The target is a glutathione transferase from Actinomycetes, possibly a single domain of it: MIYHFCPAAAWDPTATTYVPAGFAADGFVHLSDRGTVHLPATALHRGAHDLLLLTVDPALVDAPLRWEPGDPADPAAPWFPHLYGPLPVRAVVRTDPWLPGPDGAFAPPSW

The starting design is a 63-residue minibinder: MKYTLEEAKEIYMKAFNEEFRVLNKYGKSPRIPKNRKLYDKAQKAFDEAFPIHEEAKREAAKQ

The predicted pose of the binder on its target:
Amino acid sequence: MIYHFCPAAAWDPTATTYVPAGFAADGFVHLSDRGTVHLPATALHRGAHDLLLLTVDPALVDAPLRWEPGDPADPAAPWFPHLYGPLPVRAVVRTDPWLPGPDGAFAPPSW
Amino acid sequence: MKYTLEEAKEIYMKAFNEEFRVLNKYGKSPRIPKNRKLYDKAQKAFDEAFPIHEEAKREAAKQ
Repeated sequence: MIYHFCPAAAWDPTATTYVPAGFAADGFVHLSDRGTVHLPATALHRGAHDLLLLTVDPALVDAPLRWEPGDPADPAAPWFPHLYGPLPVRAVVRTDPWLPGPDGAFAPPSW
Repeated sequence: MKYTLEEAKEIYMKAFNEEFRVLNKYGKSPRIPKNRKLYDKAQKAFDEAFPIHEEAKREAAKQ
């Protein structure tokens, strides 16, 4: 499974597709594996209590997935799966409220 | 060669998981030349499997 996070207010389970903020500028949806998803969440949303963690089945997306560096200027940076198209809502197989620890940092999901 | 949807999905998921396995075993960045070769082989398999899986899904949707 791969993962995405967003504010709960941005998620509409009745839609056909999900397009995150920044998709038009980036050209892809940012996704992460279980072991790394907490890193961008902490960097971008430290201490946020409104995040929803989306669990995504990579077989249910309908656009190309590419493992690419999170920082394209640094080929030594960790690689993340980027989805080059909107995320089908049906590809999101579970959603969970995702809360930080006492220091505001997120931990890897146990699921 | 033609694949059923189930076969095409299995090939796709195997290739996707192999990319992830190589990244995990050899770090999240394949910086060492031999690790880059292993990743490039896995990515090639994924690039071949993706359009086959997409075609199989389109064919299944005609049912």

The site runs from a short target helix carrying Pro58 and Ala59, through a loop spanning Val61 to Pro64, into a strand made of Leu65, Arg66 and Trp67. The target's Ile2, Asp33 and Trp79 lie nearby. The binder covers this surface with two helices joined by a loop.

All structures and binding changes here are computed predictions, not measurements. Each variant is built from, and compared with, the best design so far, called the template.

The first variant, H53F/E54R, changes helix 2, where His53 rests on the target's Ala59 and Glu54 grazes its Val61 and Asp62. The predicted binding outlook is neutral, and the template stays. Phe53 keeps the alanine contact, Arg54 only brushes Asp62, and binder Lys57 adds a hydrogen bond to the Ala59 backbone. One ring seems to stand in for the other, while the charge reversal produces no salt bridge.

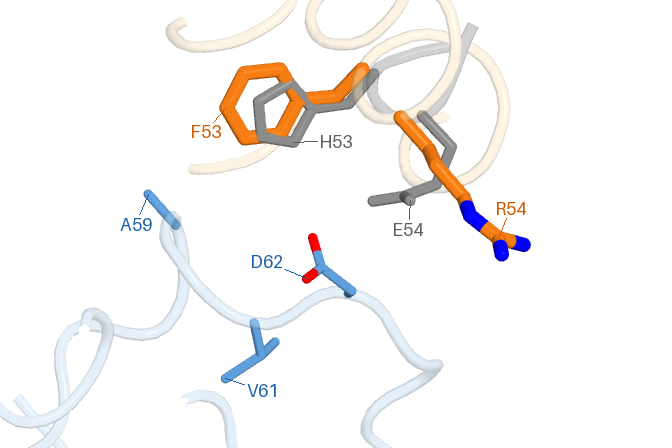
H53F/E54R beside target Ala59, Val61 and Asp62, with old side chains in gray, new ones in orange and target residues in blue. In every panel, a dashed line is a polar contact in that particular model; a bond that most other predictions lack is treated as absent in the text.

L23V/K57W shortens a helix 1 leucine that lies against target Trp67 and replaces a helix 2 lysine that hydrogen-bonds to the backbone of target Val61. The pair is expected to lower affinity and is dropped. The variant cannot be placed reliably on the target, so contacts offer no explanation. A bulky tryptophan may be a poor substitute for a flexible lysine, but either edit could be responsible.

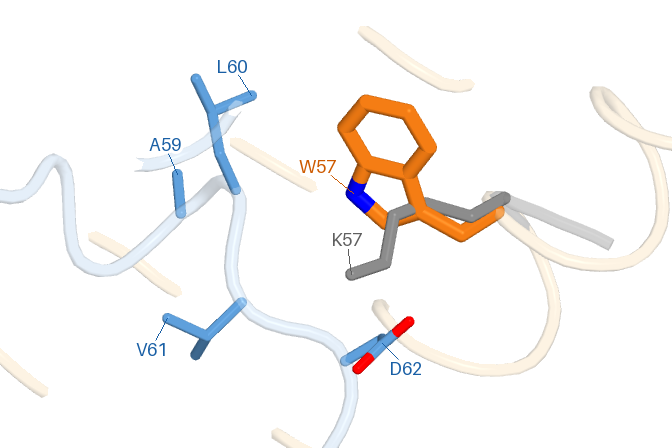
K57W laid onto the template's pose, near target Ala59, Leu60, Val61 and Asp62.

In Y12F/R31V, the helix 1 tyrosine being replaced covers target Pro58 and Ala59 and hydrogen-bonds to the Pro58 backbone, while the loop arginine touches target Ala76. The combination is predicted to be unfavorable for binding. No dependable pose emerges. Phenylalanine lacks the hydroxyl for that hydrogen bond, a plausible cost that cannot be separated from the loop edit.

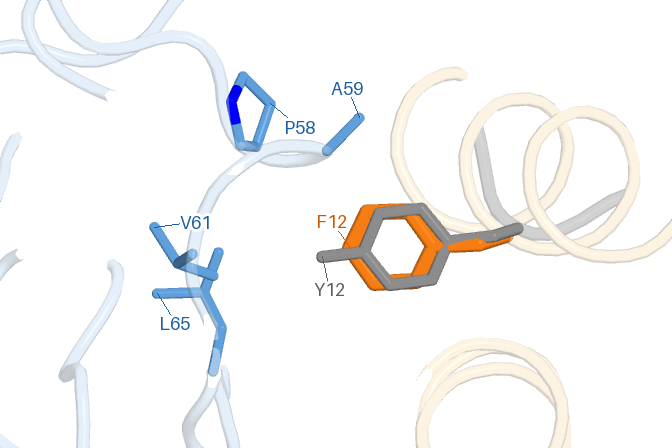
Y12F with target Pro58, Ala59, Val61 and Leu65.

E19V/N24R alters helix 1, where Glu19 leans on target Trp67 and Asn24 has no lasting target contact. Under this variant, the interaction is predicted to be favored, and it becomes the template. Val19 still meets Trp67, and Arg24 finds no steady partner. Binder Gln43 now engages target Arg66 and the Leu65 backbone, and binder Lys57 bonds to the backbone of target Ala59. A nonpolar side chain probably suits the indole ring better than a carboxylate, though neither edit is tested alone.

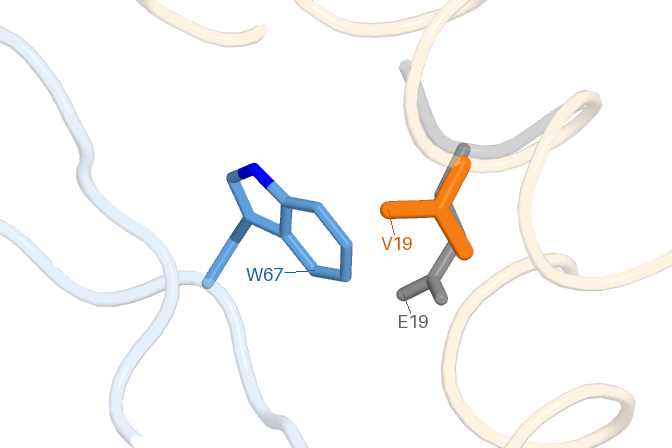
E19V next to target Trp67.

R31K/K57L replaces two polar contacts. In the new template, binder Arg31 forms a salt bridge with target Asp33 and a backbone-to-backbone hydrogen bond with target Trp79, while Lys57 bonds to the target backbone at Ala59 and Val61. The computed binding outlook is negative, so neither edit is kept. The pose is uncertain, but leucine cannot donate side-chain hydrogen bonds, and lysine may not reproduce arginine's geometry.

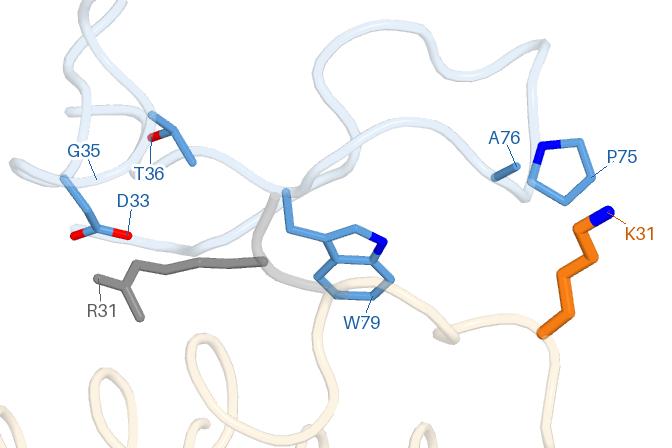
R31K laid onto the template's pose, with target residues including Asp33, Ala76 and Trp79.

Y39F removes the hydroxyl from a helix 2 tyrosine that sits against target Trp67 and Trp79 and hydrogen-bonds to the Trp67 backbone. This edit is expected to raise affinity and is carried forward. Phe39 keeps both tryptophan contacts, while binder Phe20 picks up contact with Trp67 and binder Phe46 loses it. The hydrogen bond may not have repaid the cost of taking the hydroxyl out of water.

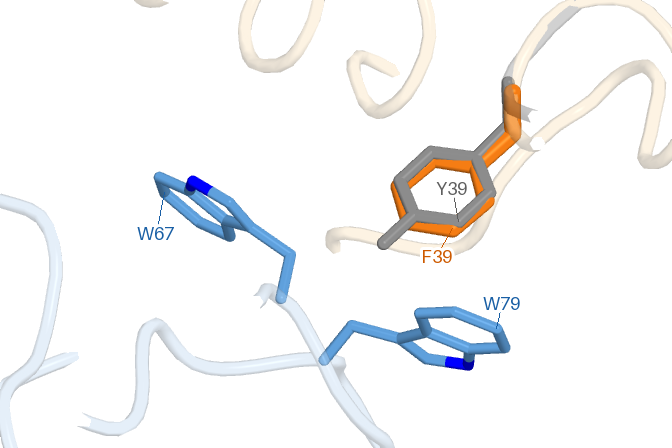
Y39F beside target Trp67 and Trp79.

K9V shortens a helix 1 residue that rests on target Ala59. It is modelled as unfavorable for binding, so the lysine stays. Val9 makes no persistent target contact, and binder Lys57 loses its bond to the Ala59 backbone. Lysine's long carbon chain can act as a packing surface, and valine probably lacks the reach.

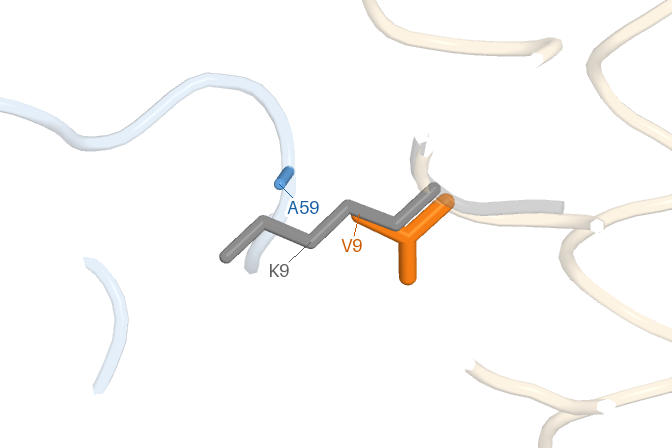
K9V near target Ala59.

L23V/P30M edits Leu23, which now touches target Trp67 and Trp79, and the loop's Pro30, which touches target Pro78. Under this variant, the modelled interaction is favored, and both edits join the template. Val23 retains both tryptophans, and Met30 settles on Trp79. Binder Phe16 gains contact with target Leu65, while binder Arg31 trades its links to target Asp33 and Trp79 for a salt bridge with target Asp74. Methionine may cover the tryptophan patch better, but the credit belongs to the pair, and L23V has now appeared on both sides of the ledger.

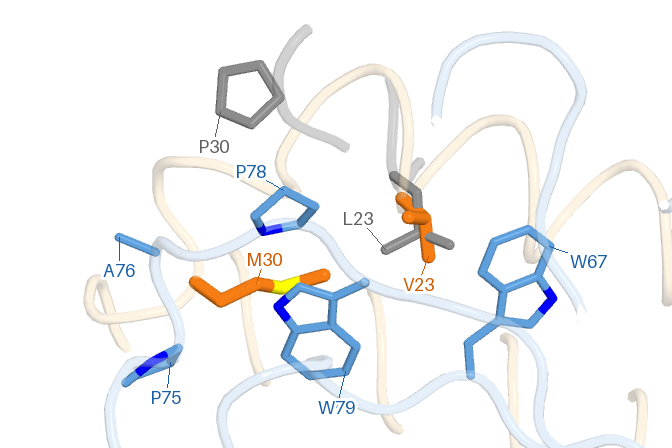
L23V/P30M with target residues including Trp67, Pro78 and Trp79.

F39Y/F50H restores the hydroxyl to the ring touching target Trp67 and Trp79, and replaces a helix 2 phenylalanine lying across target Asp62, Ala63 and Pro64. The predicted binding outlook is negative. Tyr39 regains its backbone bond but stops packing against Trp67, and His50 loses Asp62. The earlier Y39F result suggests that the reversal contributes, leaving histidine's share unclear.

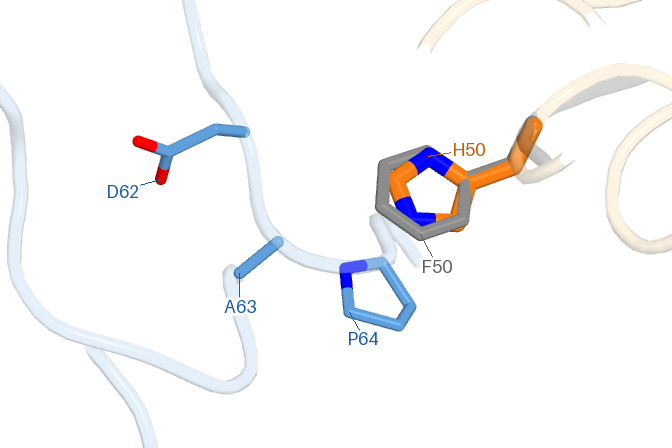
F50H against target Asp62, Ala63 and Pro64.

V19L adds a carbon to the binder valine that touches target Trp67. It is expected to lower affinity, and valine stays. Leu19 still reaches the tryptophan, but binder Phe16 loses target Leu65 and binder Val23 loses target Trp79. The larger side chain seems to disturb its neighbors' fit, so being hydrophobic is not enough here.

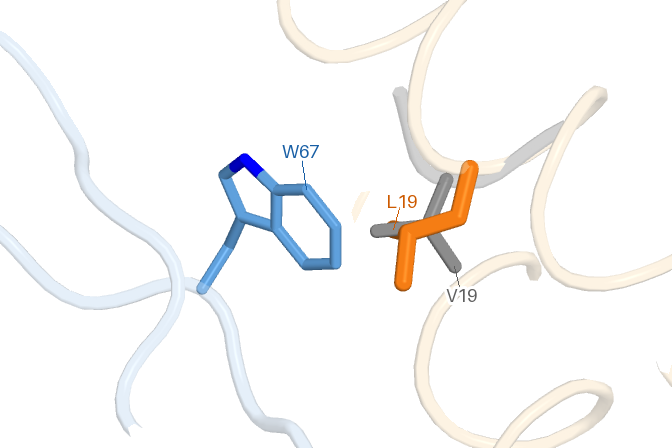
V19L next to target Trp67.

V19Q/F50R puts polar side chains in place of the valine on target Trp67 and the phenylalanine on the target's Asp62 to Pro64 stretch. It is predicted to be strongly unfavorable for binding. Gln19 keeps Trp67, while Arg50 touches Ala63 and Pro64 without pairing with Asp62. Binder Gln43 loses target Leu65 and Arg66, and binder Arg31 loses its salt bridge. Both edited positions probably prefer nonpolar groups, though their costs cannot be separated.

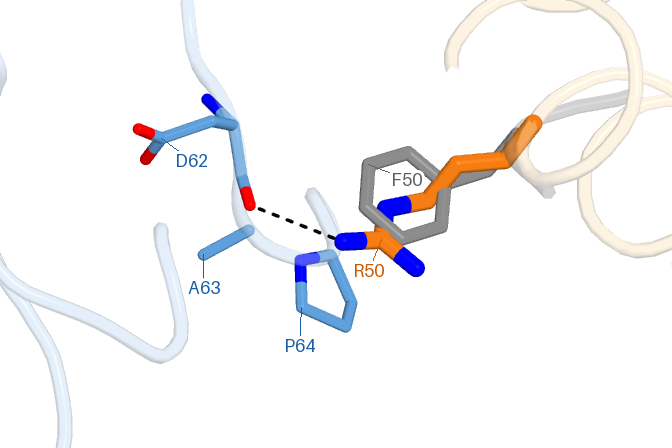
F50R against target Asp62, Ala63 and Pro64.

Q43E changes a helix 2 glutamine that lies along target Arg66 and hydrogen-bonds to the target backbone at Leu65 and Trp67. Under this variant, the interaction is predicted to be disfavored. Glu43 loses both bonds and hardly meets Arg66, despite the opposite charge. New contacts elsewhere, including a salt bridge from binder Arg24 to target Asp33, do not compensate. An amide both donates and accepts hydrogen bonds, which likely suits this strand better than an accepting carboxylate.

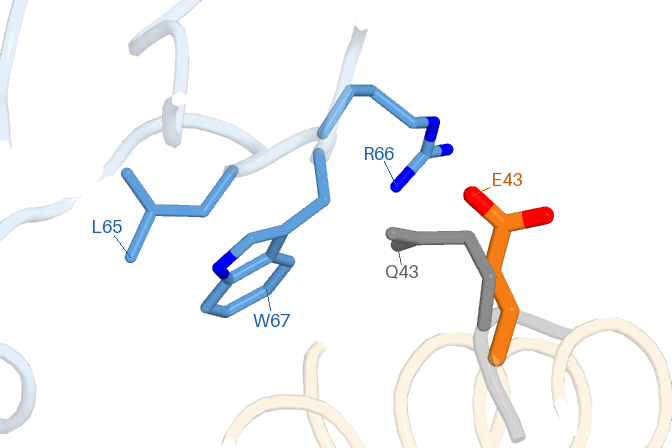
Q43E alongside target Leu65, Arg66 and Trp67.

Y12S/V19M removes the binder ring that covers target Pro58 and Ala59 and bonds to the Pro58 backbone, and lengthens the residue on target Trp67. The computed binding outlook is negative. Ser12 has no stable target contact, while Met19 stays on Trp67. Binder Gln43 loses its backbone bonds and binder Arg31 its salt bridge. Serine is probably too short, and methionine may disturb the fit as leucine seemed to.

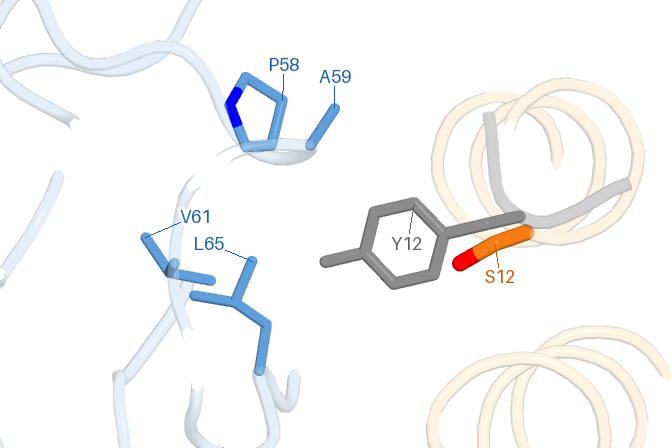
Y12S with target Pro58, Ala59, Val61 and Leu65.

F50L swaps the ring on target Asp62, Ala63 and Pro64 for a smaller aliphatic group. It is expected to raise affinity and enters the template. Leu50 keeps all three partners, and the backbone of binder Gly27 gains a hydrogen bond to target Trp79, although binder Arg31 lets go of target Asp74. Leucine may fit this loop more comfortably while keeping the contact nonpolar.

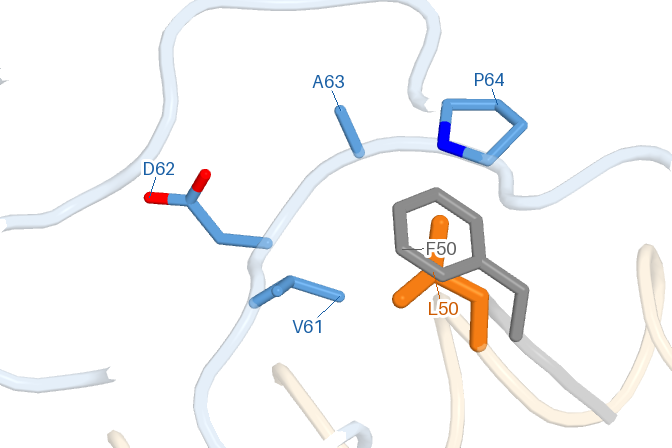
F50L near target Val61, Asp62, Ala63 and Pro64.

Q43R/E54V replaces the glutamine bonded to the target's Leu65 and Trp67 backbone, together with a glutamate now resting on target Asp62. The pair is modelled as strongly unfavorable for binding. With no trustworthy pose, the cause is uncertain. Arginine would give up the amide and bring a positive charge near target Arg66, but the valine may also matter.

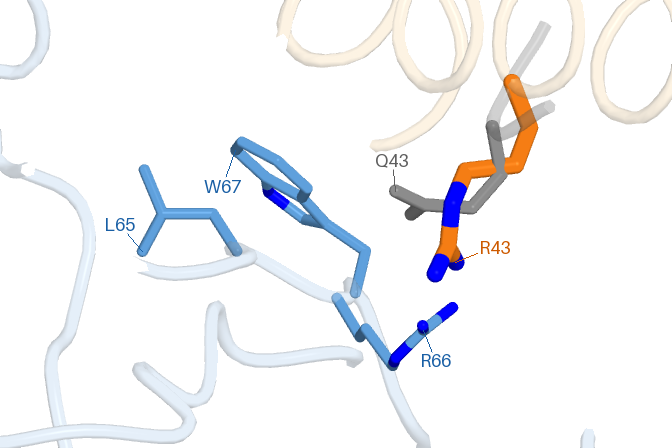
Q43R alongside target Leu65, Arg66 and Trp67.

H53Y enlarges the binder ring that rests on target Ala59. Under this variant, the interaction is expected to be disfavored, and histidine stays. Tyr53 keeps the contact and adds a hydrogen bond to the Ala59 backbone. However, binder Lys57 loses its bonds to target Ala59 and Val61, and binder Tyr12 stops packing against target Pro58. The new hydroxyl may displace the lysine, which would fit the neutral result for the earlier variant containing phenylalanine here.

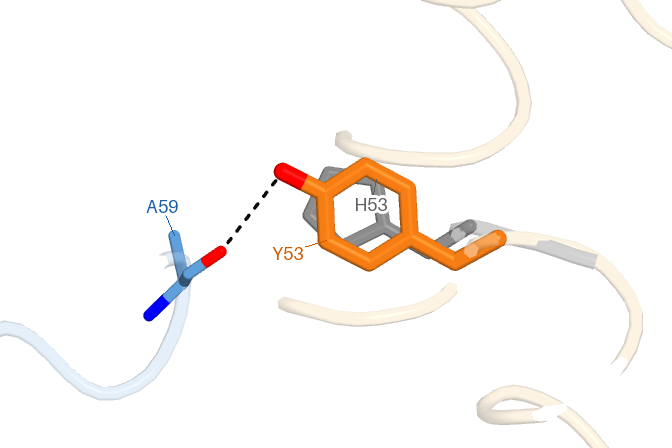
H53Y beside target Ala59.

The best design overall carries E19V/L23V/N24R/P30M/Y39F/F50L. It is predicted to bind far better than the start, with a confidently modelled interface.

Its sequence is: MKYTLEEAKEIYMKAFNEVFRVVRKYGKSMRIPKNRKLFDKAQKAFDEALPIHEEAKREAAKQ

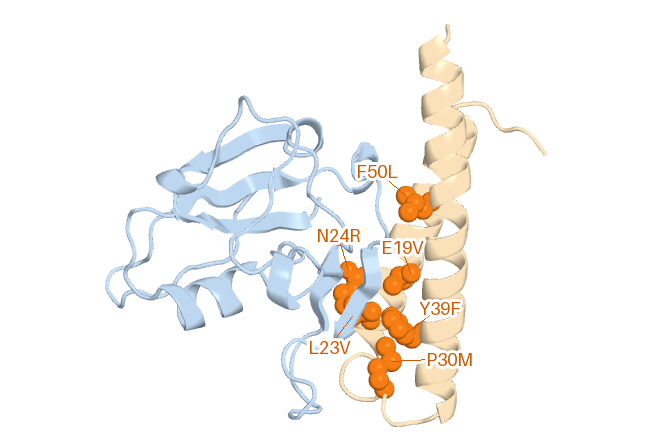
The final complex, with the target in pale blue, the binder in pale orange and side chains that differ from the start as orange spheres.

The predictions favor a binder that covers the target's Trp67 and Trp79 with well-sized nonpolar side chains: valine at 19 and phenylalanine at 39, accompanied by Phe20, Val23 and Met30. The binder's Phe16 and Phe46, never varied, cover target Leu65, and leucine is the preferred residue tried at 50, against the target's Asp62 to Pro64 loop.

The favored polar contacts mostly address the target's backbone, through the binder's Gln43 amide and, on the less direct evidence of paired edits, its Tyr12 hydroxyl and Lys57 amine. Binder Asp47 adds a salt bridge to target Arg66, while Lys9 and His53 rest on target Ala59. The predictions argue against longer side chains at binder position 19, charge at 43 or 50, short residues at 9 or 12, and tyrosine at 39 or 53, where an extra hydrogen bond comes with weaker predicted binding.